The target is PTS sugar transporter subunit IIB from Lactobacillaceae, and the starting design is a nanobody (VHH) that meets it with its CDR loops and part of its framework.

Target sequence: MIKVLFVCSQGMSSAIAEKALVDEAKKESVELDANAVSTQLVEKALDTNQYQVLLVAPQIKHRYPIMKQYADAHNIPAVQIEPMAYSPLGGKKLLKEVHDALK

Starting design: QVKLEESGGGLVQAGGSLRLSCAASGSTSGIDVVGWFRQAPGKEREFVADIIIGSGETYYADSVKGRFTIYRDNYKNTVYLQMNSLKPEDTAVYYCNASVIYPFSEYWGQGTQVTVSS

Computed backbone of the complex, before any changes:
Amino acid sequence: MIKVLFVCSQGMSSAIAEKALVDEAKKESVELDANAVSTQLVEKALDTNQYQVLLVAPQIKHRYPIMKQYADAHNIPAVQIEPMAYSPLGGKKLLKEVHDALK
Amino acid sequence: QVKLEESGGGLVQAGGSLRLSCAASGSTSGIDVVGWFRQAPGKEREFVADIIIGSGETYYADSVKGRFTIYRDNYKNTVYLQMNSLKPEDTAVYYCNASVIYPFSEYWGQGTQVTVSS
């Protein structure tokens, strides 16, 4: 089971990308679970649950350095989501980014 | 489309203050994050501060923490950058940036010059 955490400006803004990723994982028979939190809650979320990848929404790309620091503190990779992947059609690209980050 | 118009730049002595304004017009309902960036001559553009419109949460570059404050006007499509205790190294063209939710879009203002003399 691959557990991923999205961090975004508002929790709901990630719902499209989250669904696209989960749907693509199902198509490829990859066991993946996705959660999303706002920037205010990401540190607490990483402290309370075990995740394998932190995915950073495009709207907060300029906060990536601090998001990477949080991920590094938990020994997991942080991935800056490309705008093209943050869409209903971005599931394959997101899943590839997740796999590449876990290599 | 979103149009961003910065104002409030100028010449100020070290230790002084300025307030920059970023007024948004056009299709503003989708604006998610507004930020300020700056570019000094011969340097790359750097992040200064941003505000998430929905929550009001702010974030600052280490170089400006405690001196700069970003905030919005609840009655206008305007975001401000209050710059206190200005230093010569704050001299730059300051740009406003806005990102829009889905689909992702990003807009930049024309920039406003801030010059801090020693």
């Amino acid at each position: 089971m691959i557990k991923v955490l999205f961090v975004c400006s508002q929790g709901m803004s990630s719902a499209i990308a989250e669904k696209a990723l989960v749907d693509e994982a199902k198509k490829e028979s990859v066991e993946l679970d996705a959660n999303a939190v706002s920037t205010q809650l990401v540190e607490k979320a990483l402290d309370t649950n075990q995740y394998q990848v932190l995915l950073v929404a495009p709207q907060i790309k300029h906060r990536y350095p601090i998001m990477k620091q949080y991920a590094d503190a938990h020994n997991i990779p942080a991935v800056q989501i490309e705008p093209m992947a943050y869409s209903p059609l971005g599931g394959k690209k997101l899943l590839k980014e997740v796999h590449d980050a876990l290599k | 489309q979103v149009k961003l118009e910065e104002s409030g730049g100028g010449l100020v002595q070290a230790g002084g203050s300025l307030r920059l304004s970023c007024a948004a017009s056009g299709s503003t309902s989708g604006i998610d994050v507004v930020g300020w960036f700056r570019q000094a001559p011969g340097k790359e553009r750097e992040f200064v501060a941003d505000i998430i419109i929905g929550s009001g949460e702010t974030y600052y570059a280490d170089s400006v923490k405690g001196r700069f404050t970003i905030y919005r006007d609840n009655y206008k499509n305007t975001v401000y950058l209050q710059m206190n205790s200005l230093k010569p190294e704050d001299t730059a063209v300051y740009y406003c940036n806005a990102s829009v939710i889905y689909p992702f879009s990003e807009y930049w203002g024309q920039g406003t010059q801030v010059t801090v003399s020693s």

All structures and outcomes here are computed, so every statement about binding is a prediction drawn from a modeled interface, not a measurement. Residues are numbered sequentially along each chain, not by an antibody scheme.

In CDR1, Asp32 hydrogen-bonds to target Ser9 and, with Val33, rests against target Gln59. Framework residues Phe37 and Phe47 lie against target His62. In CDR2, Asp50 and Glu57 form salt bridges with target Arg63, while Ile52 and Tyr59 pack around it. In CDR3, Tyr102 sits on target Ser87 and Pro88, Phe104 covers target Pro58, Gln59 and Pro83, and Glu106 pairs with target Lys61. This design is the first running best, and each step edits the running best of the moment.

## Step 1: E106F

E106F comes out far behind the starting design in the prediction. Glu106 offers a negative charge to target Lys61, which a phenyl ring cannot do. The variant has no reliable pose, so the lost salt bridge is a likely cause rather than a demonstrated one.

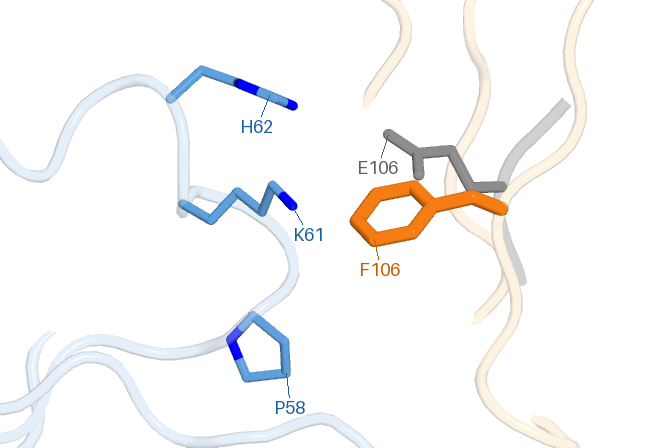
E106F beside target Pro58, Lys61 and His62, with the old side chain in gray, the new one in orange and target residues in blue. In every panel, a dashed line is a polar contact in that particular model; some don't hold up in repeat predictions, and the text doesn't count them.

## Step 2: D50I+F104P

D50I+F104P is expected to hurt badly, and the complex cannot be modeled with confidence. Isoleucine removes a charged partner of target Arg63, while proline takes away the ring covering target Pro58, Gln59 and Pro83 and constrains the CDR3 backbone. Either edit could be responsible.

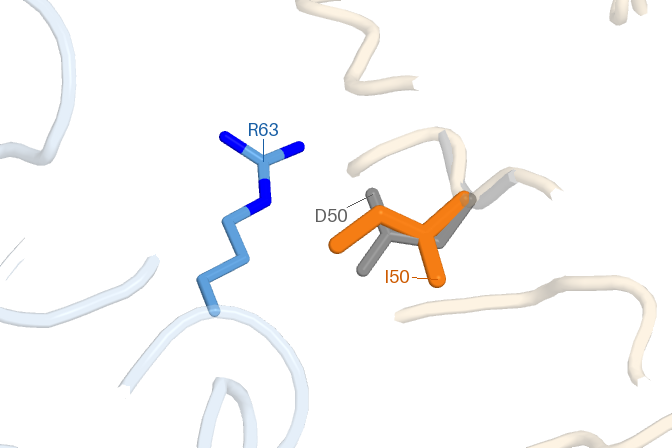
D50I near target Arg63, with the variant laid onto the earlier design's pose.

## Step 3: E57T+F104H

The prediction puts E57T+F104H far behind. Besides pairing with target Arg63, Glu57 hydrogen-bonds to target Thr39 and lies against target Gln40. Threonine is uncharged and probably too short to do the same, and histidine brings a more polar ring to the proline-lined patch. With no dependable pose and both edits made together, their effects cannot be separated.

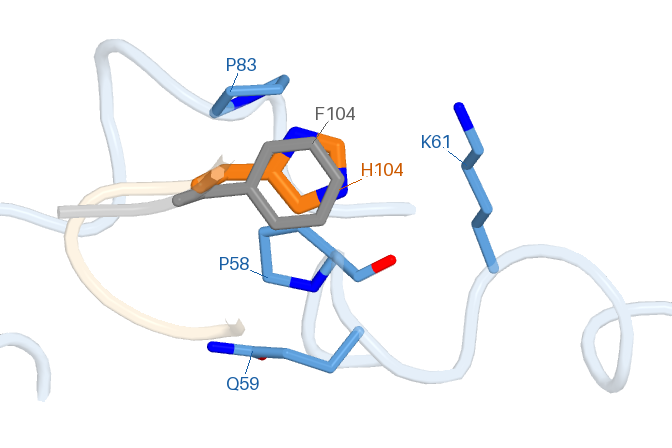
F104H near target Pro58, Gln59, Lys61 and Pro83, with the variant superimposed on the earlier pose.

## Step 4: D32T+E57W

D32T+E57W falls far behind in the prediction, with no trustworthy placement on the target. Threonine alters the CDR1 partner of target Ser9, and tryptophan puts a large neutral ring where an acid meets target Arg63. Losing that charge is a plausible contributor, though it is not isolated.

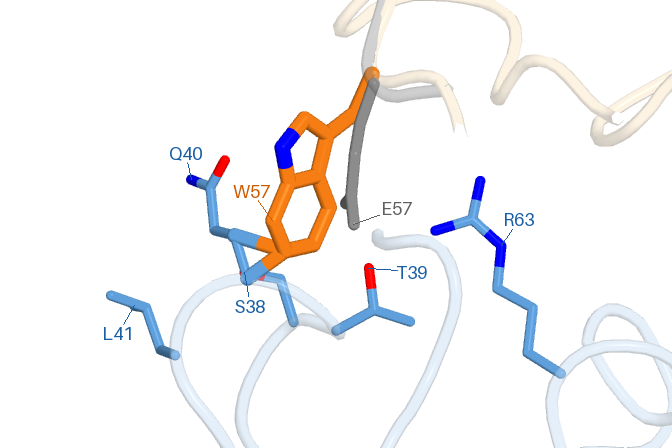
E57W among target Thr39, Gln40, Leu41 and Arg63.

## Step 5: N97T

N97T is expected to hurt severely, so the starting design remains the running best. Asn97, at the base of CDR3, only grazes target His62, and the variant has no reliable pose. The contacts do not explain so large a loss; Asn97 may help support the shape of the loop.

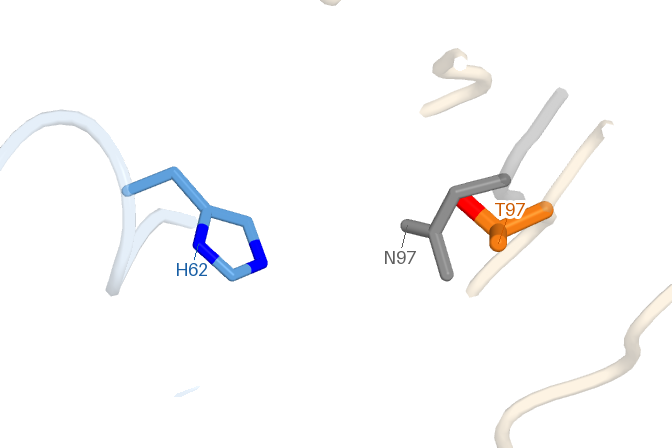
N97T next to target His62.

## Step 6: I101G

I101G comes out ahead in the prediction and is carried forward. In CDR3, Ile101 only brushes target Gln59, and glycine makes similarly faint contact with target Ser13, Gln59 and Tyr86. The clearer changes lie elsewhere: Ser99 settles against target Gln59 as Asp32 eases off it, and Glu106 gains a hydrogen bond to target His62. Removing a branched, hydrophobic side chain from these polar surroundings may let the loop seat better.

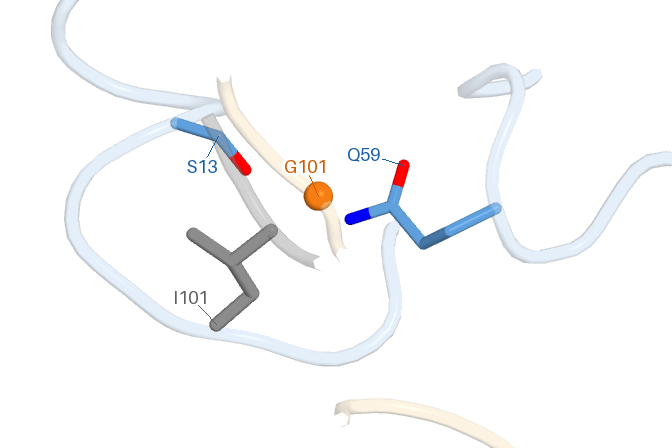
I101G with target Ser13 and Gln59.

## Step 7: V33I

V33I comes out about level with the running best in the prediction and is not kept. Val33 rests on target Gln59, whereas the larger isoleucine only skims target Gln59, Ile60 and Arg63. Asp32 gains a hydrogen bond to target Gln59 and Phe47 loses its packing against target His62, changes that may offset each other.

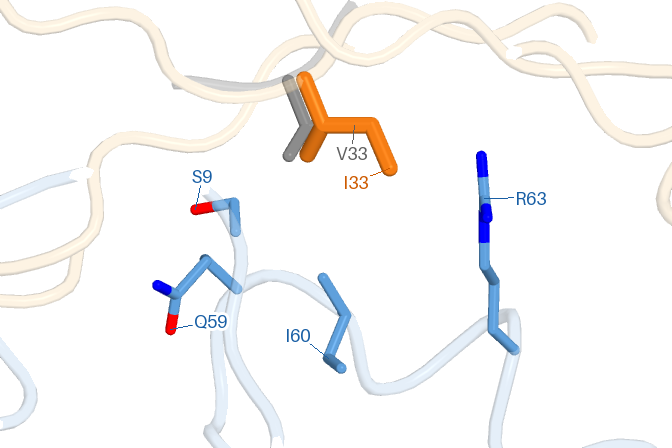
V33I near target Ser9, Gln59, Ile60 and Arg63.

## Step 8: Y102I

Y102I is expected to hurt. In the running best, Tyr102 lies across target Ser13, Ile16, Ser87 and Pro88. Isoleucine keeps these neighbors and adds target Tyr86, so touching more residues is not enough; a broad ring may fit this surface better. Elsewhere, Asp32 gains a hydrogen bond to target Gln59, but Glu106 loses its bond to target His62.

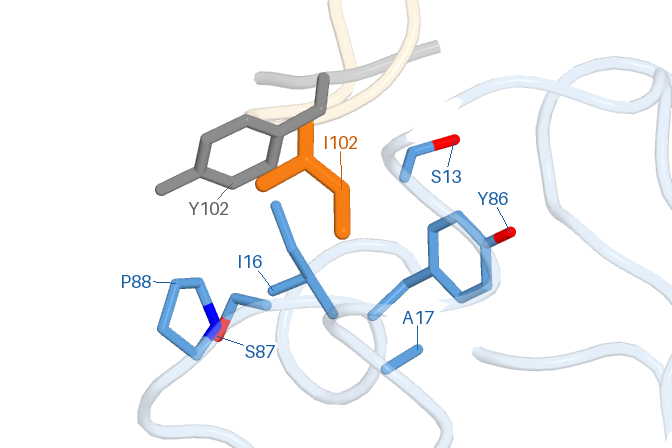
Y102I with target Ser13, Ile16, Tyr86, Ser87 and Pro88.

## Step 9: D32Q+E57Q

D32Q+E57Q comes out behind in the prediction. Gln32 hydrogen-bonds to target Ser9 and lies against target Gln10, both of which Asp32 now only grazes. Gln57 keeps the bond to target Thr39 but replaces the salt bridge to target Arg63 with neutral hydrogen bonds. The Gly101 backbone gains a bond to target Gln59, while Glu106 loses its bond to target His62. The new bonds may not repay the lost charge pair, although neither edit is tested alone.

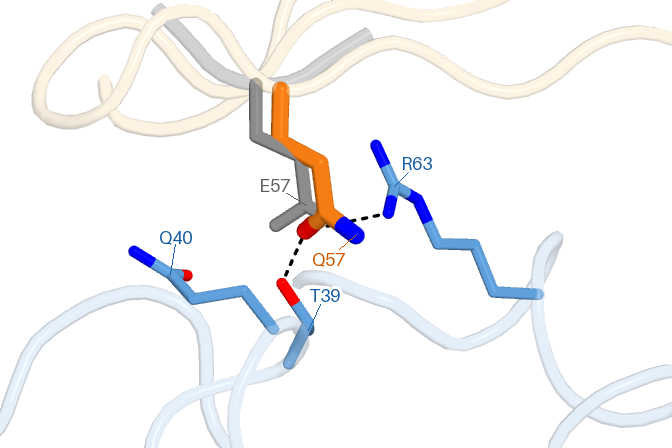
E57Q beside target Thr39, Gln40 and Arg63.

## Step 10: Y59W

The prediction places Y59W behind the running best. Tryptophan covers target Arg63 and Ile66 just as tyrosine does, so its extra bulk finds no new partner. As in step 8, Asp32 gains a hydrogen bond to target Gln59 and Glu106 loses its bond to target His62, which suggests an unfavorable shift in how the nanobody sits.

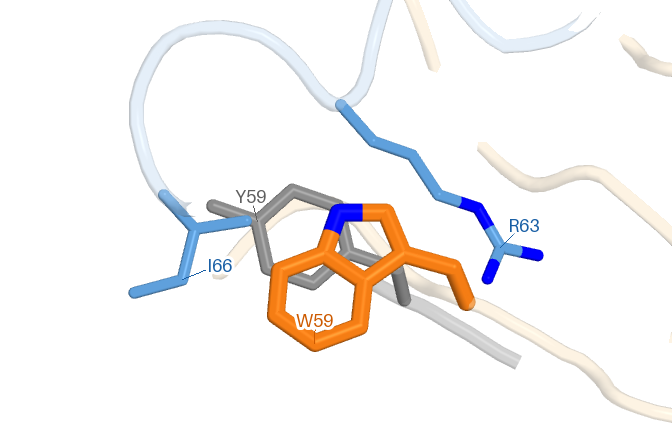
Y59W next to target Arg63 and Ile66.

## Step 11: Y102T

Y102T is expected to hurt. Threonine hydrogen-bonds to the backbone of target Ser13 and touches target Ile16 and Tyr86, but gives up the ring's packing against target Ser87 and Pro88. The same exchange of bonds at Asp32 and Glu106 recurs. A small polar side chain seems a poor substitute for the aromatic surface.

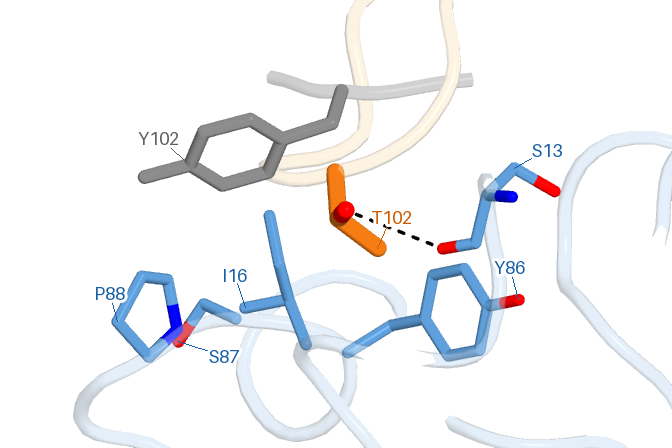
Y102T among target Ser13, Ile16, Tyr86, Ser87 and Pro88.

## Step 12: S99F+Y102D

S99F+Y102D lands behind in the prediction. Where Ser99 meets only target Gln59, phenylalanine also reaches target Lys61 and His62. Asp102, however, holds no lasting contact with the target. The vacated tyrosine patch is a plausible cause, and the effect of Phe99 alone is unknown.

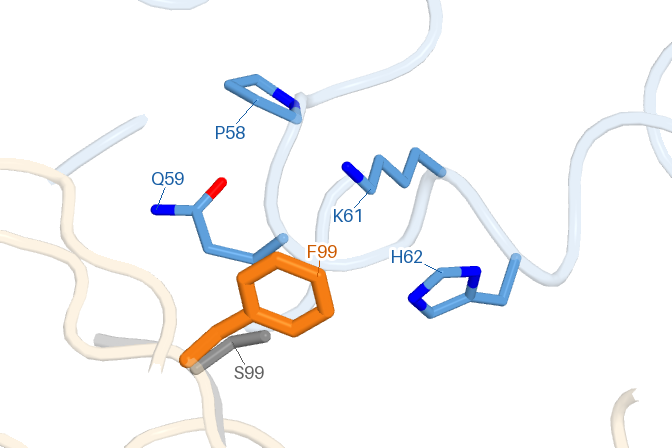
S99F near target Pro58, Gln59, Lys61 and His62.

## Step 13: D32S+Y59I

D32S+Y59I is expected to hurt. Ser32 turns a faint contact with target Ser9 into a hydrogen bond, and Ile59 retains tyrosine's partners, target Arg63 and Ile66. Asp50 and the Glu57 backbone even gain contacts with target Arg63. These contacts do not account for the outcome.

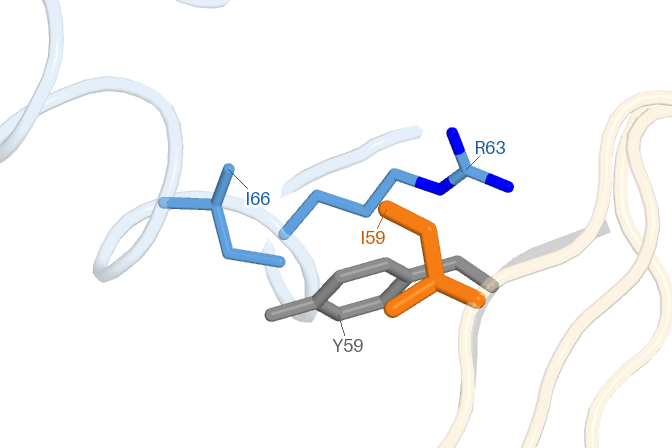
Y59I with target Arg63 and Ile66.

## Step 14: E106A

E106A comes out behind in the prediction. Alanine loses both the salt bridge to target Lys61 and the hydrogen bond to target His62, and Tyr102 slips off target Ser87. Since alanine adds no bulk, the result suggests that the carboxylate itself matters.

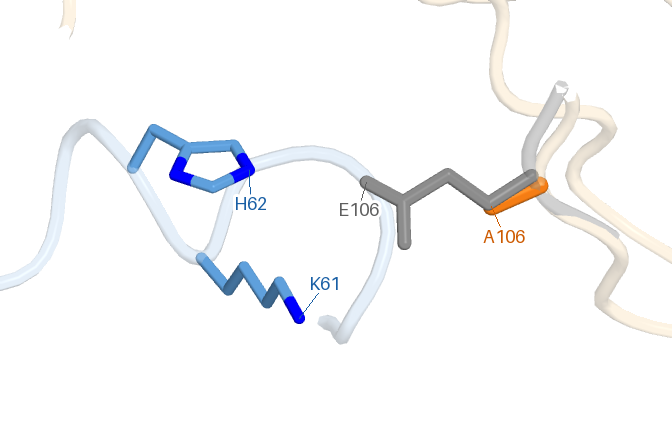
E106A beside target Lys61 and His62.

## Step 15: S99T

S99T is expected to help, and it joins I101G in the running best. Threonine keeps serine's packing against target Gln59 and adds a hydrogen bond to that residue's backbone. Asp32 returns to target Gln59, and Phe104 reaches target Lys61. The added methyl group may hold the hydroxyl in a useful orientation.

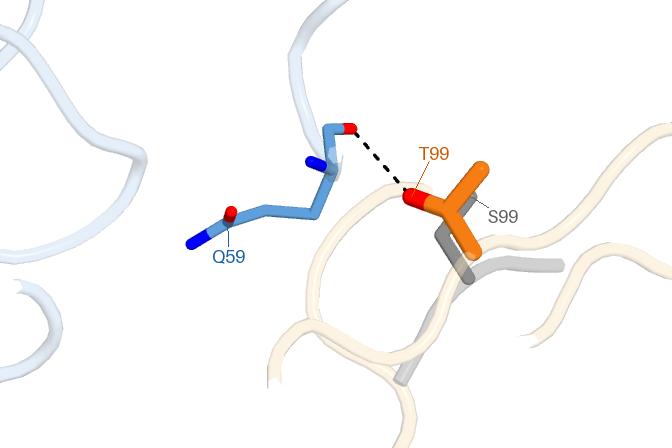
S99T next to target Gln59.

## Step 16: Y102D

Y102D, now made alone, falls far behind in the prediction. Of tyrosine's partners, target Ile16, Ser87 and Pro88, aspartate retains only the first. Asp32, Glu57 and Phe104 also lose packing against target Gln59, Thr39 and Lys61, respectively. A short, charged side chain is probably costly to bury against this largely nonpolar patch.

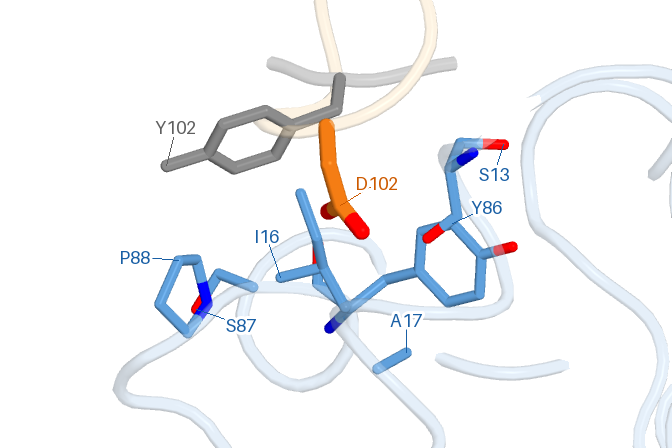
Y102D near target Ser13, Ile16, Tyr86, Ser87 and Pro88.

## Step 17: E106Y

E106Y is expected to hurt greatly. Tyrosine only brushes target Pro58 and Lys61, replacing neither the salt bridge nor the bond to target His62. Thr99 loses its hydrogen bond to the target backbone, and Asp32 and Tyr102 each lose some packing. Together with phenylalanine and alanine, this points to a need for the acid at position 106.

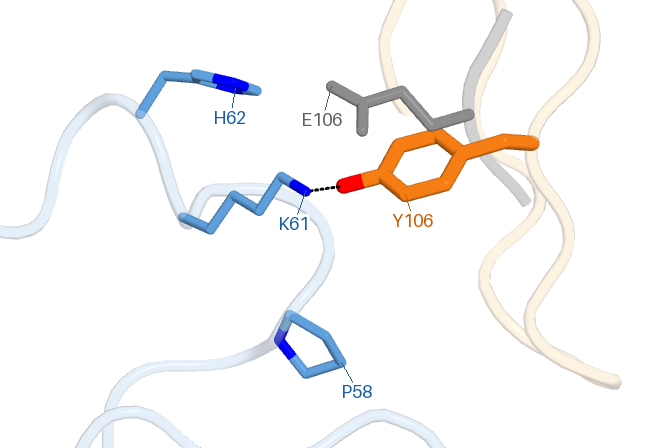
E106Y with target Pro58, Lys61 and His62.

## Step 18: G101N+S105G

G101N+S105G comes out ahead in the prediction, and both edits are kept. Gly101 only skims the target, whereas Asn101 lies against target Gly11 and hydrogen-bonds to the backbone of target Met12 and Ser13 and to the side chain of that serine. Its own backbone bonds to target Gln59. Tyr102 trades target Ser87 for Ser13, while Val33 and Glu57 lose packing against target Gln59 and Thr39, respectively.

Position 105 has no lasting target contact before or after. The asparagine's polar network is therefore the more visible explanation, but Gly105 may help the loop adjust, and neither edit can take sole credit.

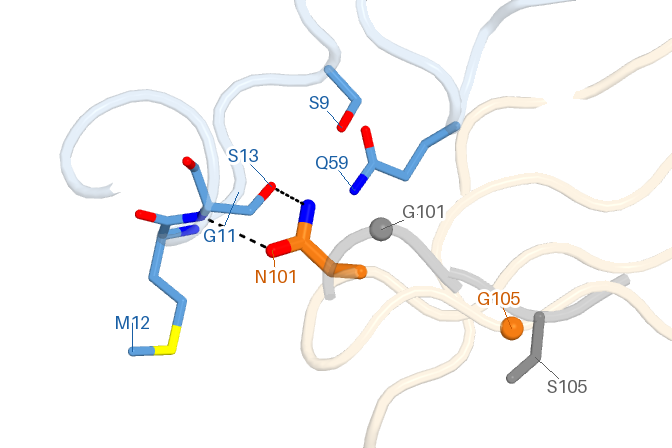
G101N+S105G with target Ser9, Gly11, Met12, Ser13 and Gln59.

## The final design

The overall best design carries S99T+I101N+S105G relative to the start, all in CDR3, with position 101 reached by way of glycine. It comes out far ahead of the starting design in the prediction, and its interface is modeled with confidence.

Final design: QVKLEESGGGLVQAGGSLRLSCAASGSTSGIDVVGWFRQAPGKEREFVADIIIGSGETYYADSVKGRFTIYRDNYKNTVYLQMNSLKPEDTAVYYCNATVNYPFGEYWGQGTQVTVSS

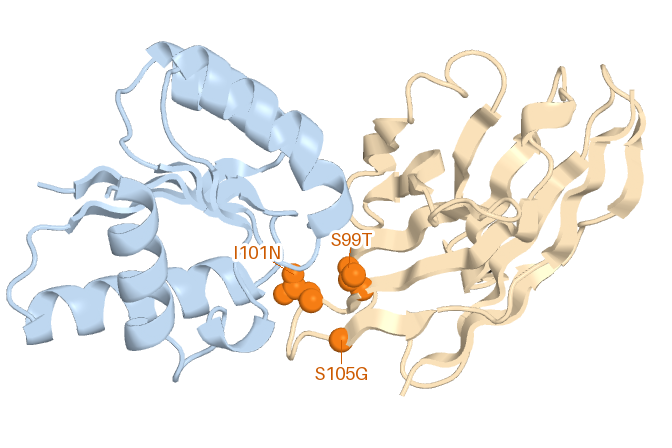
The whole final complex, with the target in pale blue, the binder in pale orange and side chains that differ from the start as orange spheres.

## What the target wants

The predictions favor acids facing the target's basic residues. Glu106, against target Lys61 and His62, is the best-supported case. Asp50 and Glu57 around target Arg63 fit the same pattern, though they are edited only in combination with other positions.

They also favor aromatic rings on the nonpolar surfaces, most clearly Tyr102 over target Met12, Ser13, Ile16 and Pro88. Phe104 on target Pro58, Gln59 and Pro83, and Tyr59 on target Arg63 and Ile66, are best left as they are. Phe37, Phe47 and Ile52 contribute packing but are untested. Where CDR3 approaches the target backbone, compact polar side chains are preferred: threonine at 99 for target Gln59, and asparagine at 101, accompanied by Gly105, for target Gly11 to Ser13.

The predictions argue against neutralizing the acids, replacing Tyr102 with a smaller or negatively charged residue, enlarging Tyr59 to tryptophan, or assuming that a lightly contacting residue such as Asn97 is free to change.